# A helical minibinder against a MazG-like domain

The binder covers a mostly helical surface of an NTP pyrophosphohydrolase MazG-like domain-containing protein. A helix rich in charged residues and histidines lies beside a less polar patch edged by loops.

Target sequence: MIRHLIDDVIVWFHERNIAKGNGDGQVKKLLEEVYEFQEAHQNHNDFEAKDGIGDIMVVLIGYCLQRGWTIEECLQQAYDEIKTREGHVNDEGIFVKECKDGQCKI

Starting 91-residue binder: NSELRRAYKRAKELLELAKKLLAMVDENLEIKLAQEIKAMIQYAEAIVRQYEEGSDYSDEFLLKAFKHIIKEGRKIIKILKKAVKEVEAAQ

Predicted structure:
């Protein structure tokens, strides 16, 4: 299950002495991985796109670990925000939230 | 493997105590110290879960990991207990 993979990544970071930090290096790495993922998507390279998703997840887990957060608490916070969010799907297939009193932000 | 099982039980006891104490004083700790304690707790939880649910890690690796958790856990518990006393004295 995904819990075991998250655990394996946490152990991996700790064993390599990169479980400590202020997160700066992980943010830099995240930007690099997102760029590589974008290229894989644009080039229709399914293997590299799937690898990119995994690489981004690893960086996110490592960032959370360095900040003393769990990845699941971060995801829970995001889900709590979106679970009651109202909106519609636009012509690009993207969910667009409704604007109330001109305070609509993505 | 009775040595591994005893190390597991001790590590788990320290882990649960550390989580309880941390919840009492988290907001009063220096940010970097709290982050390091939480990172160690996550590592300990990962190792405990691997042992309890089965893993590809060897008994030798798990024993070393539990011994490490016990050693670091004792240091963390001492820090957290001191912080609890300071919070209680300030009330």
């Amino acid at each position: 299950m995904i819990r075991h993979l998250i655990d394996d990544v946490i152990v991996w970071f700790h064993e390599r002495n990169i479980a400590k930090g202020n997160g700066d290096g992980q943010v830099k790495k995240l930007l690099e991985e997102v760029y590589e993922f974008q290229e894989a998507h644009q080039n229709h390279n399914d293997f590299e796109a799937k690898d990119g998703i995994g690489d981004i997840m690893v960086v996110l887990i490592g960032y959370c670990l360095q900040r003393g957060w769990t990845i699941e608490e971060c995801l829970q916070q995001a889900y709590d925000e979106i679970k009651t969010r109202e909106g519609h799907v636009n012509d690009e297939g993207i969910f667009v939230k409704e604007c109330k009193d001109g305070q609509c932000k993505i | 493997n009775s040595e591994l099982r005893r190390a597991y039980k001790r590590a788990k006891e320290l882990l649960e105590l550390a989580k309880k104490l941390l919840a009492m004083v988290d907001e009063n700790l220096e940010i970097k110290l709290a982050q390091e304690i939480k990172a160690m707790i996550q590592y300990a939880e990962a190792i405990v879960r691997q042992y309890e649910e089965g893993s590809d890690y060897s008994d030798e690796f798990l024993l070393k990991a539990f011994k490490h958790i016990i050693k670091e856990g004792r240091k963390i518990i001492k820090i957290l207990k001191k912080a609890v006393k300071e919070v209680e004295a300030a009330q």

The binder's second helix runs from target R3, H4, D7 and D8, past V11, H14 and E15, to L65 and the nearby loops, with support from its third helix. All structures are computed, and each change in binding reflects how a structure predictor rates the interface, with nothing measured. Each mutant is compared with the template, the best design so far.

## 1. Q35K + A39T

With Q35K + A39T, the modelled interaction gets weaker. In the template, Q35 rests against target R67 and A39 against target L65. The mutant cannot be placed reliably, so charge repulsion at 35 and crowding at 39 are only possibilities.

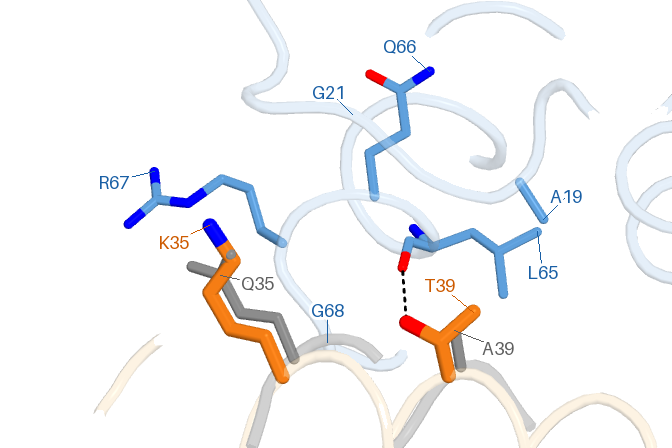
Q35K + A39T near target L65 and R67, with old side chains gray, new ones orange and target residues blue. The close-ups each come from a single predicted structure, whose polar contacts are dashed; the text counts only contacts that most of the models share.

## 2. R49K

R49K weakens the modelled interaction. Arginine forms a salt bridge with target D7 and lies against target R3 despite their like charges. The mutant's position is uncertain, but charge alone seems insufficient here.

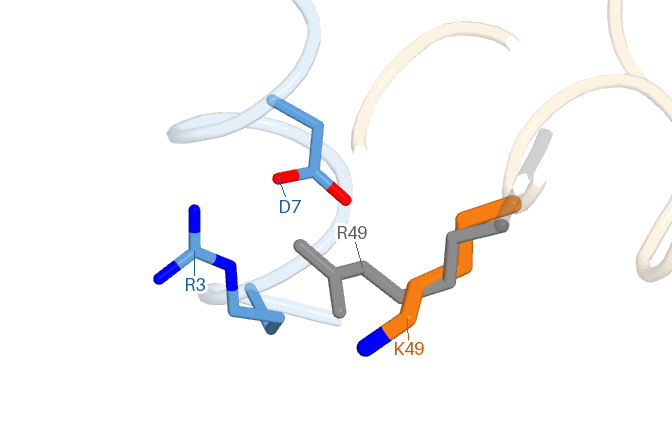
R49K beside target R3 and D7.

## 3. K38R + R49E

The modelled interaction is far weaker for K38R + R49E, and no dependable arrangement emerges. Template K38 touches target G68. Glutamate at 49 would put an acid opposite target D7, a plausible cost that cannot be separated from K38R.

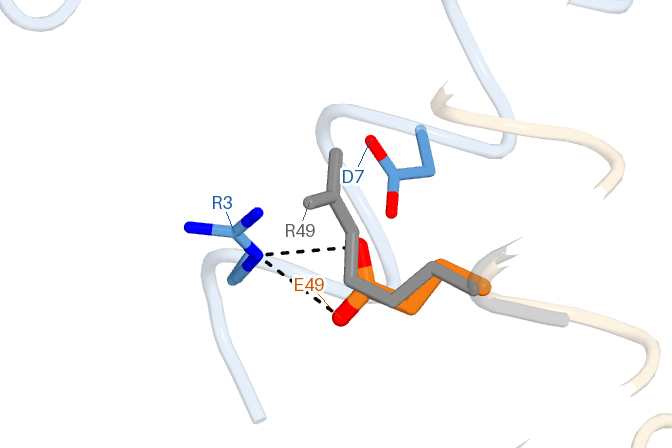
R49E with target R3 and D7.

## 4. A39S + Q50K

A39S + Q50K makes the modelled interaction much stronger. Serine keeps alanine's contact with target L65 and adds hydrogen bonding to target H14. Lysine turns glutamine's hydrogen bond with target D8 into a salt bridge and also bonds to the target backbone at H4. Either substitution could supply the gain, and both enter the template.

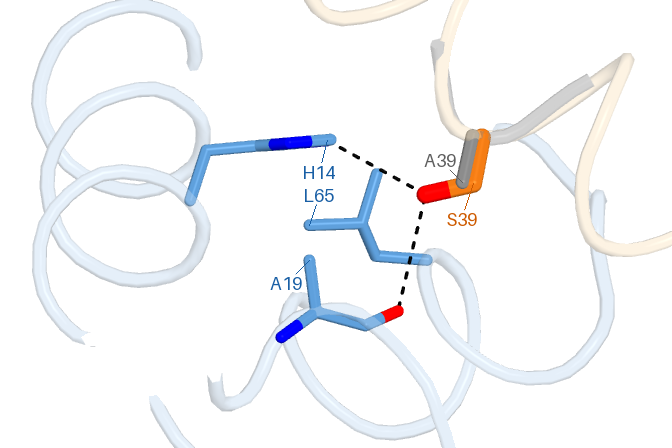
A39S among target H14, A19 and L65.

## 5. R49K

On the new template, R49K again gives a weaker modelled interaction. Lysine loses the salt bridge to target D7 while staying near the positive target R3. Arginine's longer reach and broad charged tip probably suit this gap better.

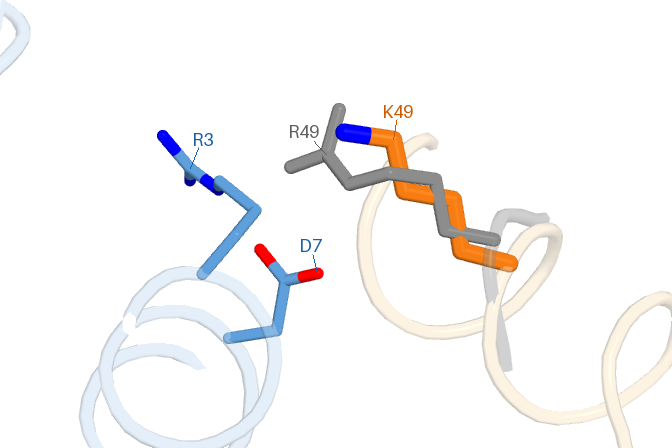
R49K near target R3 and D7.

## 6. H68E

The modelled interaction gets stronger with H68E. Histidine has no persistent contact in this template, whereas glutamate lies against target H14 and hydrogen-bonds to it, apparently outweighing the nearby negative target E15. Binder S39 trades H14 for the target backbone at A19, binder M40 meets H14, and binder E36 meets target K20. E68 is carried forward.

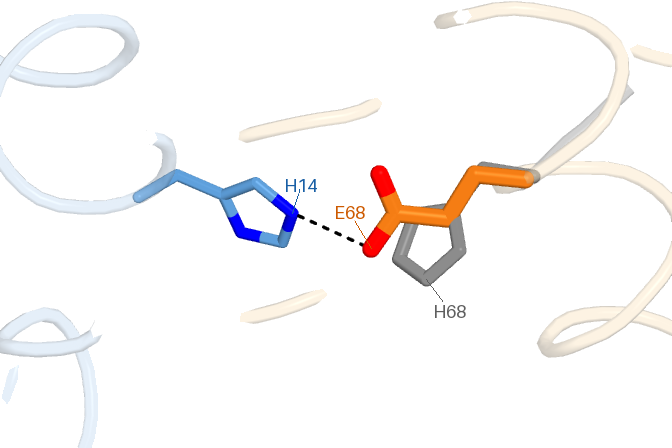
H68E next to target H14.

## 7. Q42L + A46K

Q42L + A46K leaves the modelled interaction far weaker. Leucine touches target L65, G68, W69 and T70 but loses glutamine's hydrogen bond to the W69 backbone. Lysine extends alanine's contact with target D7 into a salt bridge and reaches target I10. These additions do not explain the decline, though lysine may be too large for its site.

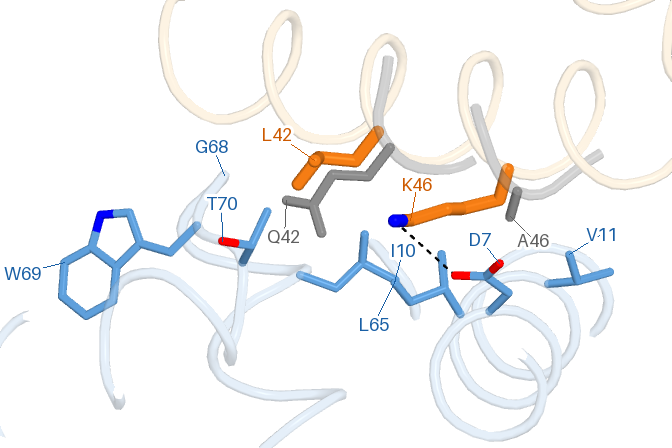
Q42L + A46K with target D7, I10, L65 and W69.

## 8. R49F + E68D

For R49F + E68D, the modelled interaction weakens. Phenylalanine lies against target M1, R3 and H4 but cannot form the D7 salt bridge. The shorter aspartate loses hold of target H14. Either loss could matter.

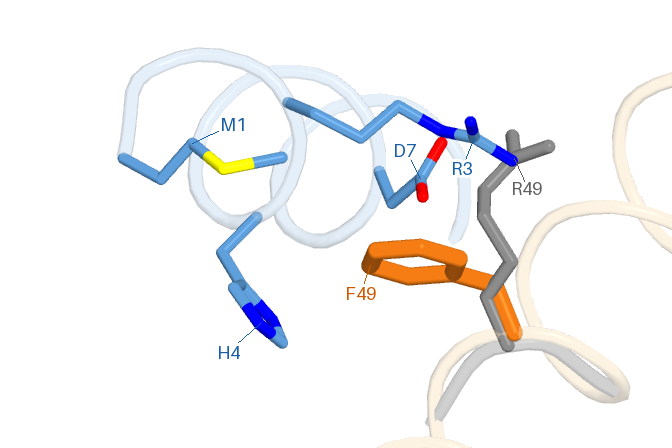
R49F beside target M1, R3, H4 and D7.

## 9. E30Y + Q42R

A much weaker modelled interaction follows E30Y + Q42R. Loop position 30 makes no lasting target contact with either residue. Arginine keeps target L65 and T70 but loses the W69 backbone bond, and binder Y43 loses its bond to target E15. Q42R is the likelier cause, although it is not isolated.

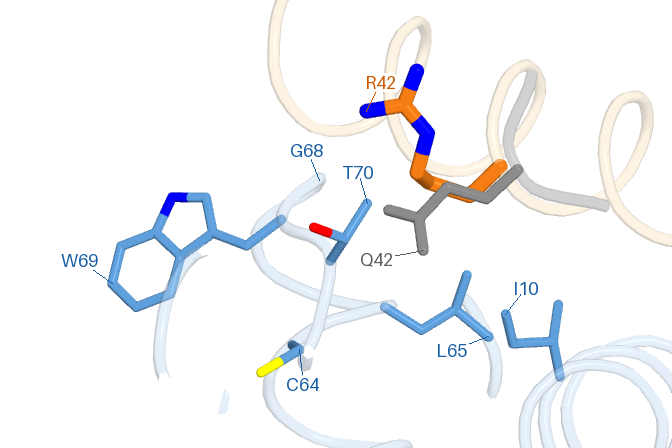
Q42R near target L65, W69 and T70.

## 10. Q35Y + S39D

Q35Y + S39D sharply weakens the modelled interaction. Tyrosine adds a hydrogen bond to target R67, but aspartate loses serine's bond to the target A19 backbone, and binder E68 stops bonding to target H14. A charge pressed against the nonpolar target L65 may be costly.

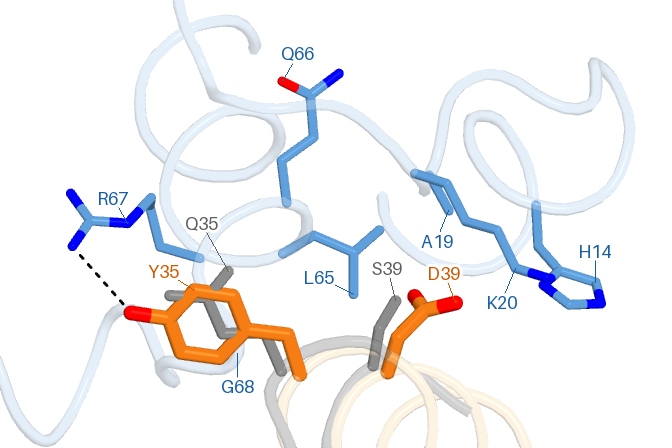
Q35Y + S39D around target A19, L65 and R67.

## 11. M40Y + K50Q

With M40Y + K50Q, the modelled interaction becomes far weaker. Tyrosine loses methionine's contact with target H14. Glutamine only hydrogen-bonds to target D8, giving up the salt bridge and the H4 backbone bond. This fits a preference for positive charge at 50, but M40Y may share the cost.

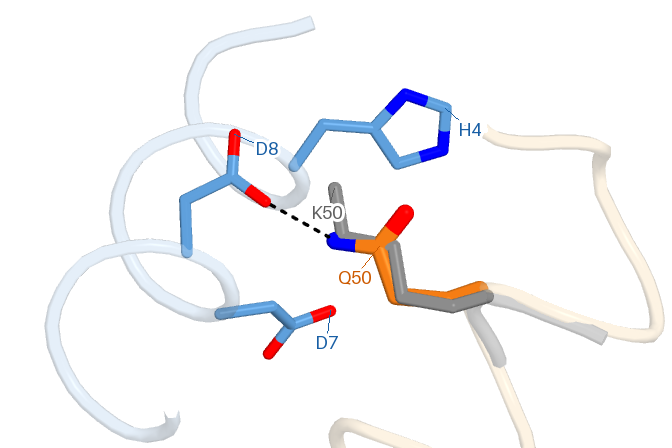
K50Q with target H4, D7 and D8.

## 12. K50R + E68K

The modelled interaction is essentially unchanged by K50R + E68K, so the template stays. Arginine preserves the salt bridge to target D8 and contacts target H4 and D7. Lysine at 68 only grazes target H14 and E15, while binder S39 resumes bonding to H14. Gains and losses may cancel.

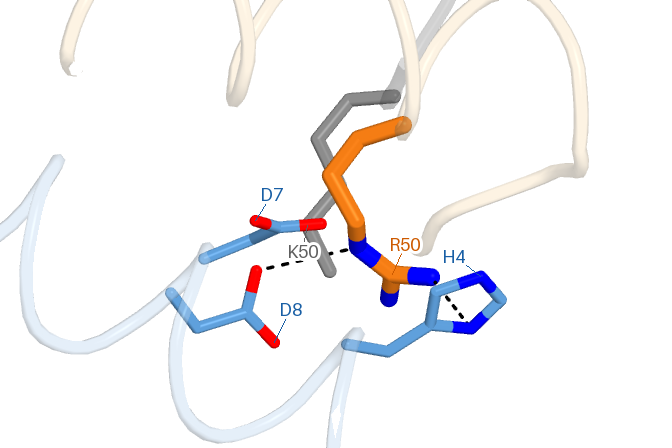
K50R among target H4, D7 and D8.

## 13. E36D + Q42Y

E36D + Q42Y leaves the modelled interaction about level and is not carried forward. Aspartate still touches target K20, and binder K32 gains a bond to the target G21 backbone. Tyrosine spreads over target L65, G68, W69 and T70 without glutamine's backbone bond, suggesting that this bond can be compensated for.

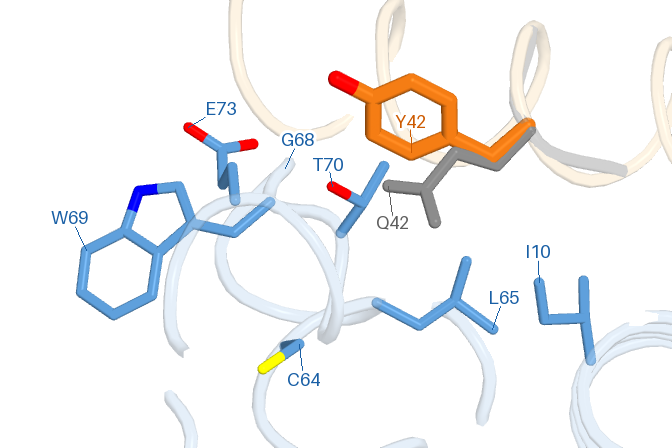
Q42Y against target L65, G68, W69 and T70.

## 14. R49V

R49V yields a weaker modelled interaction. Short, uncharged valine makes only glancing contact with target R3, H4 and D7. Like lysine, it lacks the D7 salt bridge, the probable reason arginine does better.

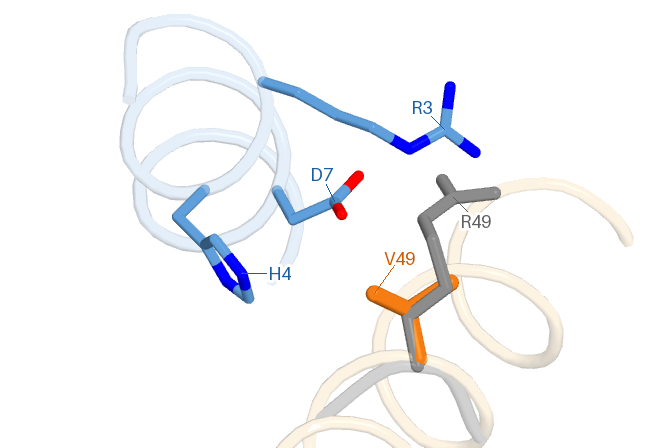
R49V opposite target R3, H4 and D7.

## 15. Y43H

The modelled interaction gets weaker with Y43H. Histidine still touches target H14 but loses tyrosine's contact with V11 and its hydrogen bond to E15. The smaller ring seems unable to span this part of the target helix.

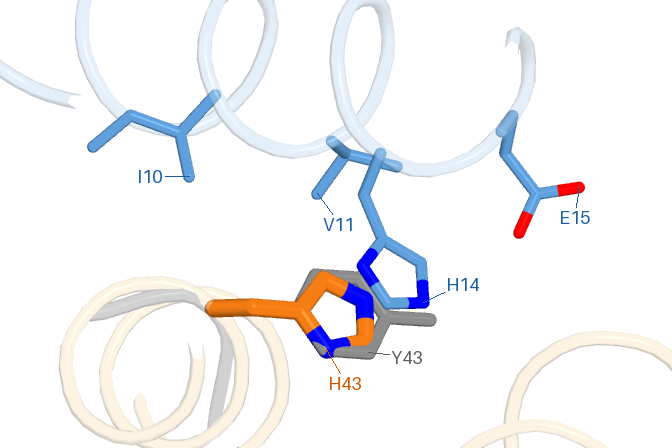
Y43H beside target V11, H14 and E15.

## 16. S39V + R49K

S39V + R49K greatly weakens the modelled interaction. Valine touches target A19 and L65 but has no hydroxyl for the A19 backbone bond, and lysine scarcely reaches target D7. The drop exceeds that of R49K alone on earlier templates, suggesting valine adds a cost.

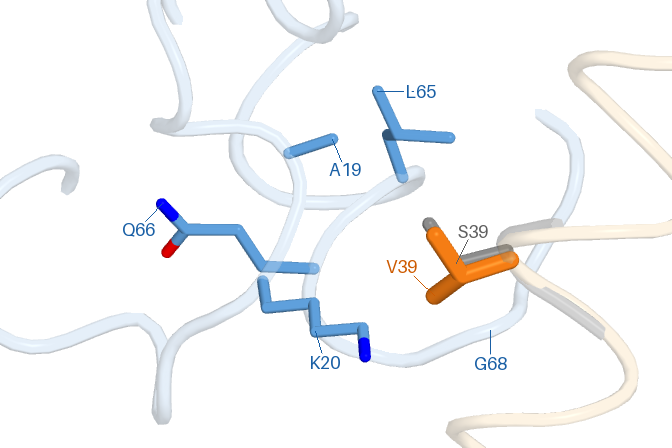
S39V near target A19 and L65.

## 17. E68Y

Under E68Y, the modelled interaction weakens. Tyrosine finds no stable target contact, and binder M40 also leaves target H14. Binder S39 bonds to H14 again, apparently without making up for the lost glutamate.

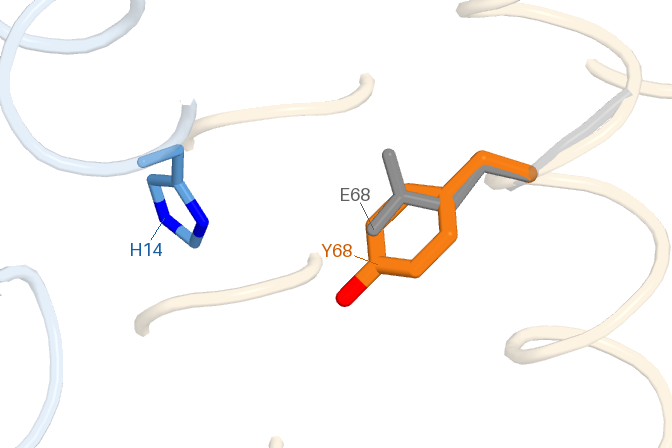
E68Y with target H14.

## 18. A46M

A46M makes the modelled interaction far weaker. Template alanine sits directly against target D7, and the mutant has no trustworthy placement. Together with the mutant carrying A46K, this suggests there is little room for a long side chain.

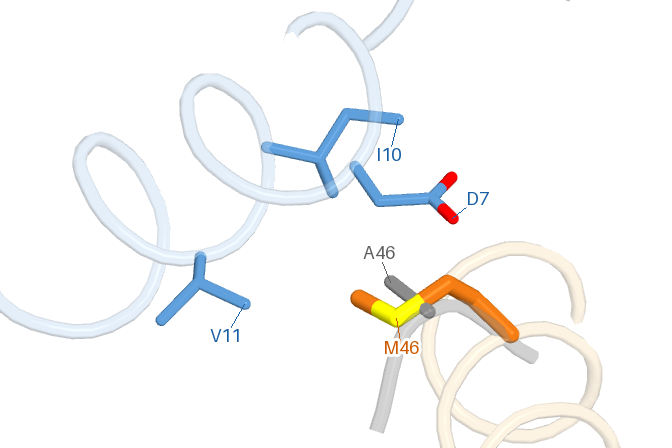
A46M near target D7, I10 and V11.

## What the target wants from a binder

The best design is mutant 6, carrying A39S + Q50K + H68E. Its interface is confidently predicted, and its modelled interaction is far stronger than the starting binder's.

Final sequence: NSELRRAYKRAKELLELAKKLLAMVDENLEIKLAQEIKSMIQYAEAIVRKYEEGSDYSDEFLLKAFKEIIKEGRKIIKILKKAVKEVEAAQ

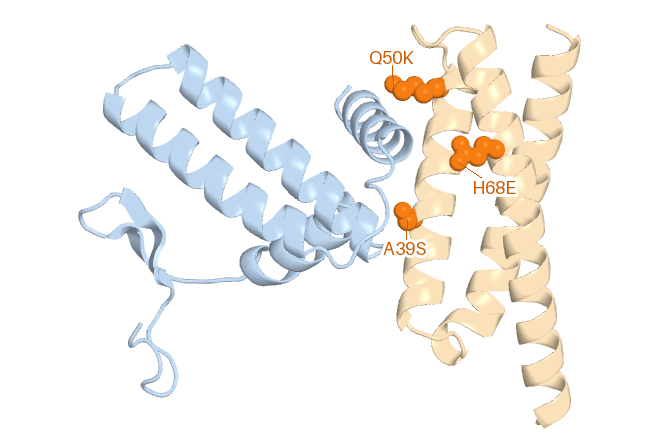
The final complex, with the target pale blue, the binder pale orange and side chains that differ from the start as orange spheres.

At the target's acidic patch, the predictions favor arginine at binder position 49 to pair with D7, and a positive residue at 50 to pair with D8. In the middle, they favor tyrosine at 43, spanning target V11, H14 and E15, and glutamate at 68, bonding to H14. Small residues appear to suit the close approaches: alanine at 46 against target D7, and serine at 39 between target A19 and L65.

Glutamine at binder 42, or possibly tyrosine, covers the target's L65 and T70 patch, and methionine at 40 rests on target H14. The evidence for 39, 40, 42 and 50 comes only from paired substitutions.

The predictions argue against replacing binder R49, even with lysine, shrinking Y43, enlarging A46 or putting tyrosine at 68, and more tentatively against charge or branching at 39. Added contacts alone do not ensure a stronger modelled interaction.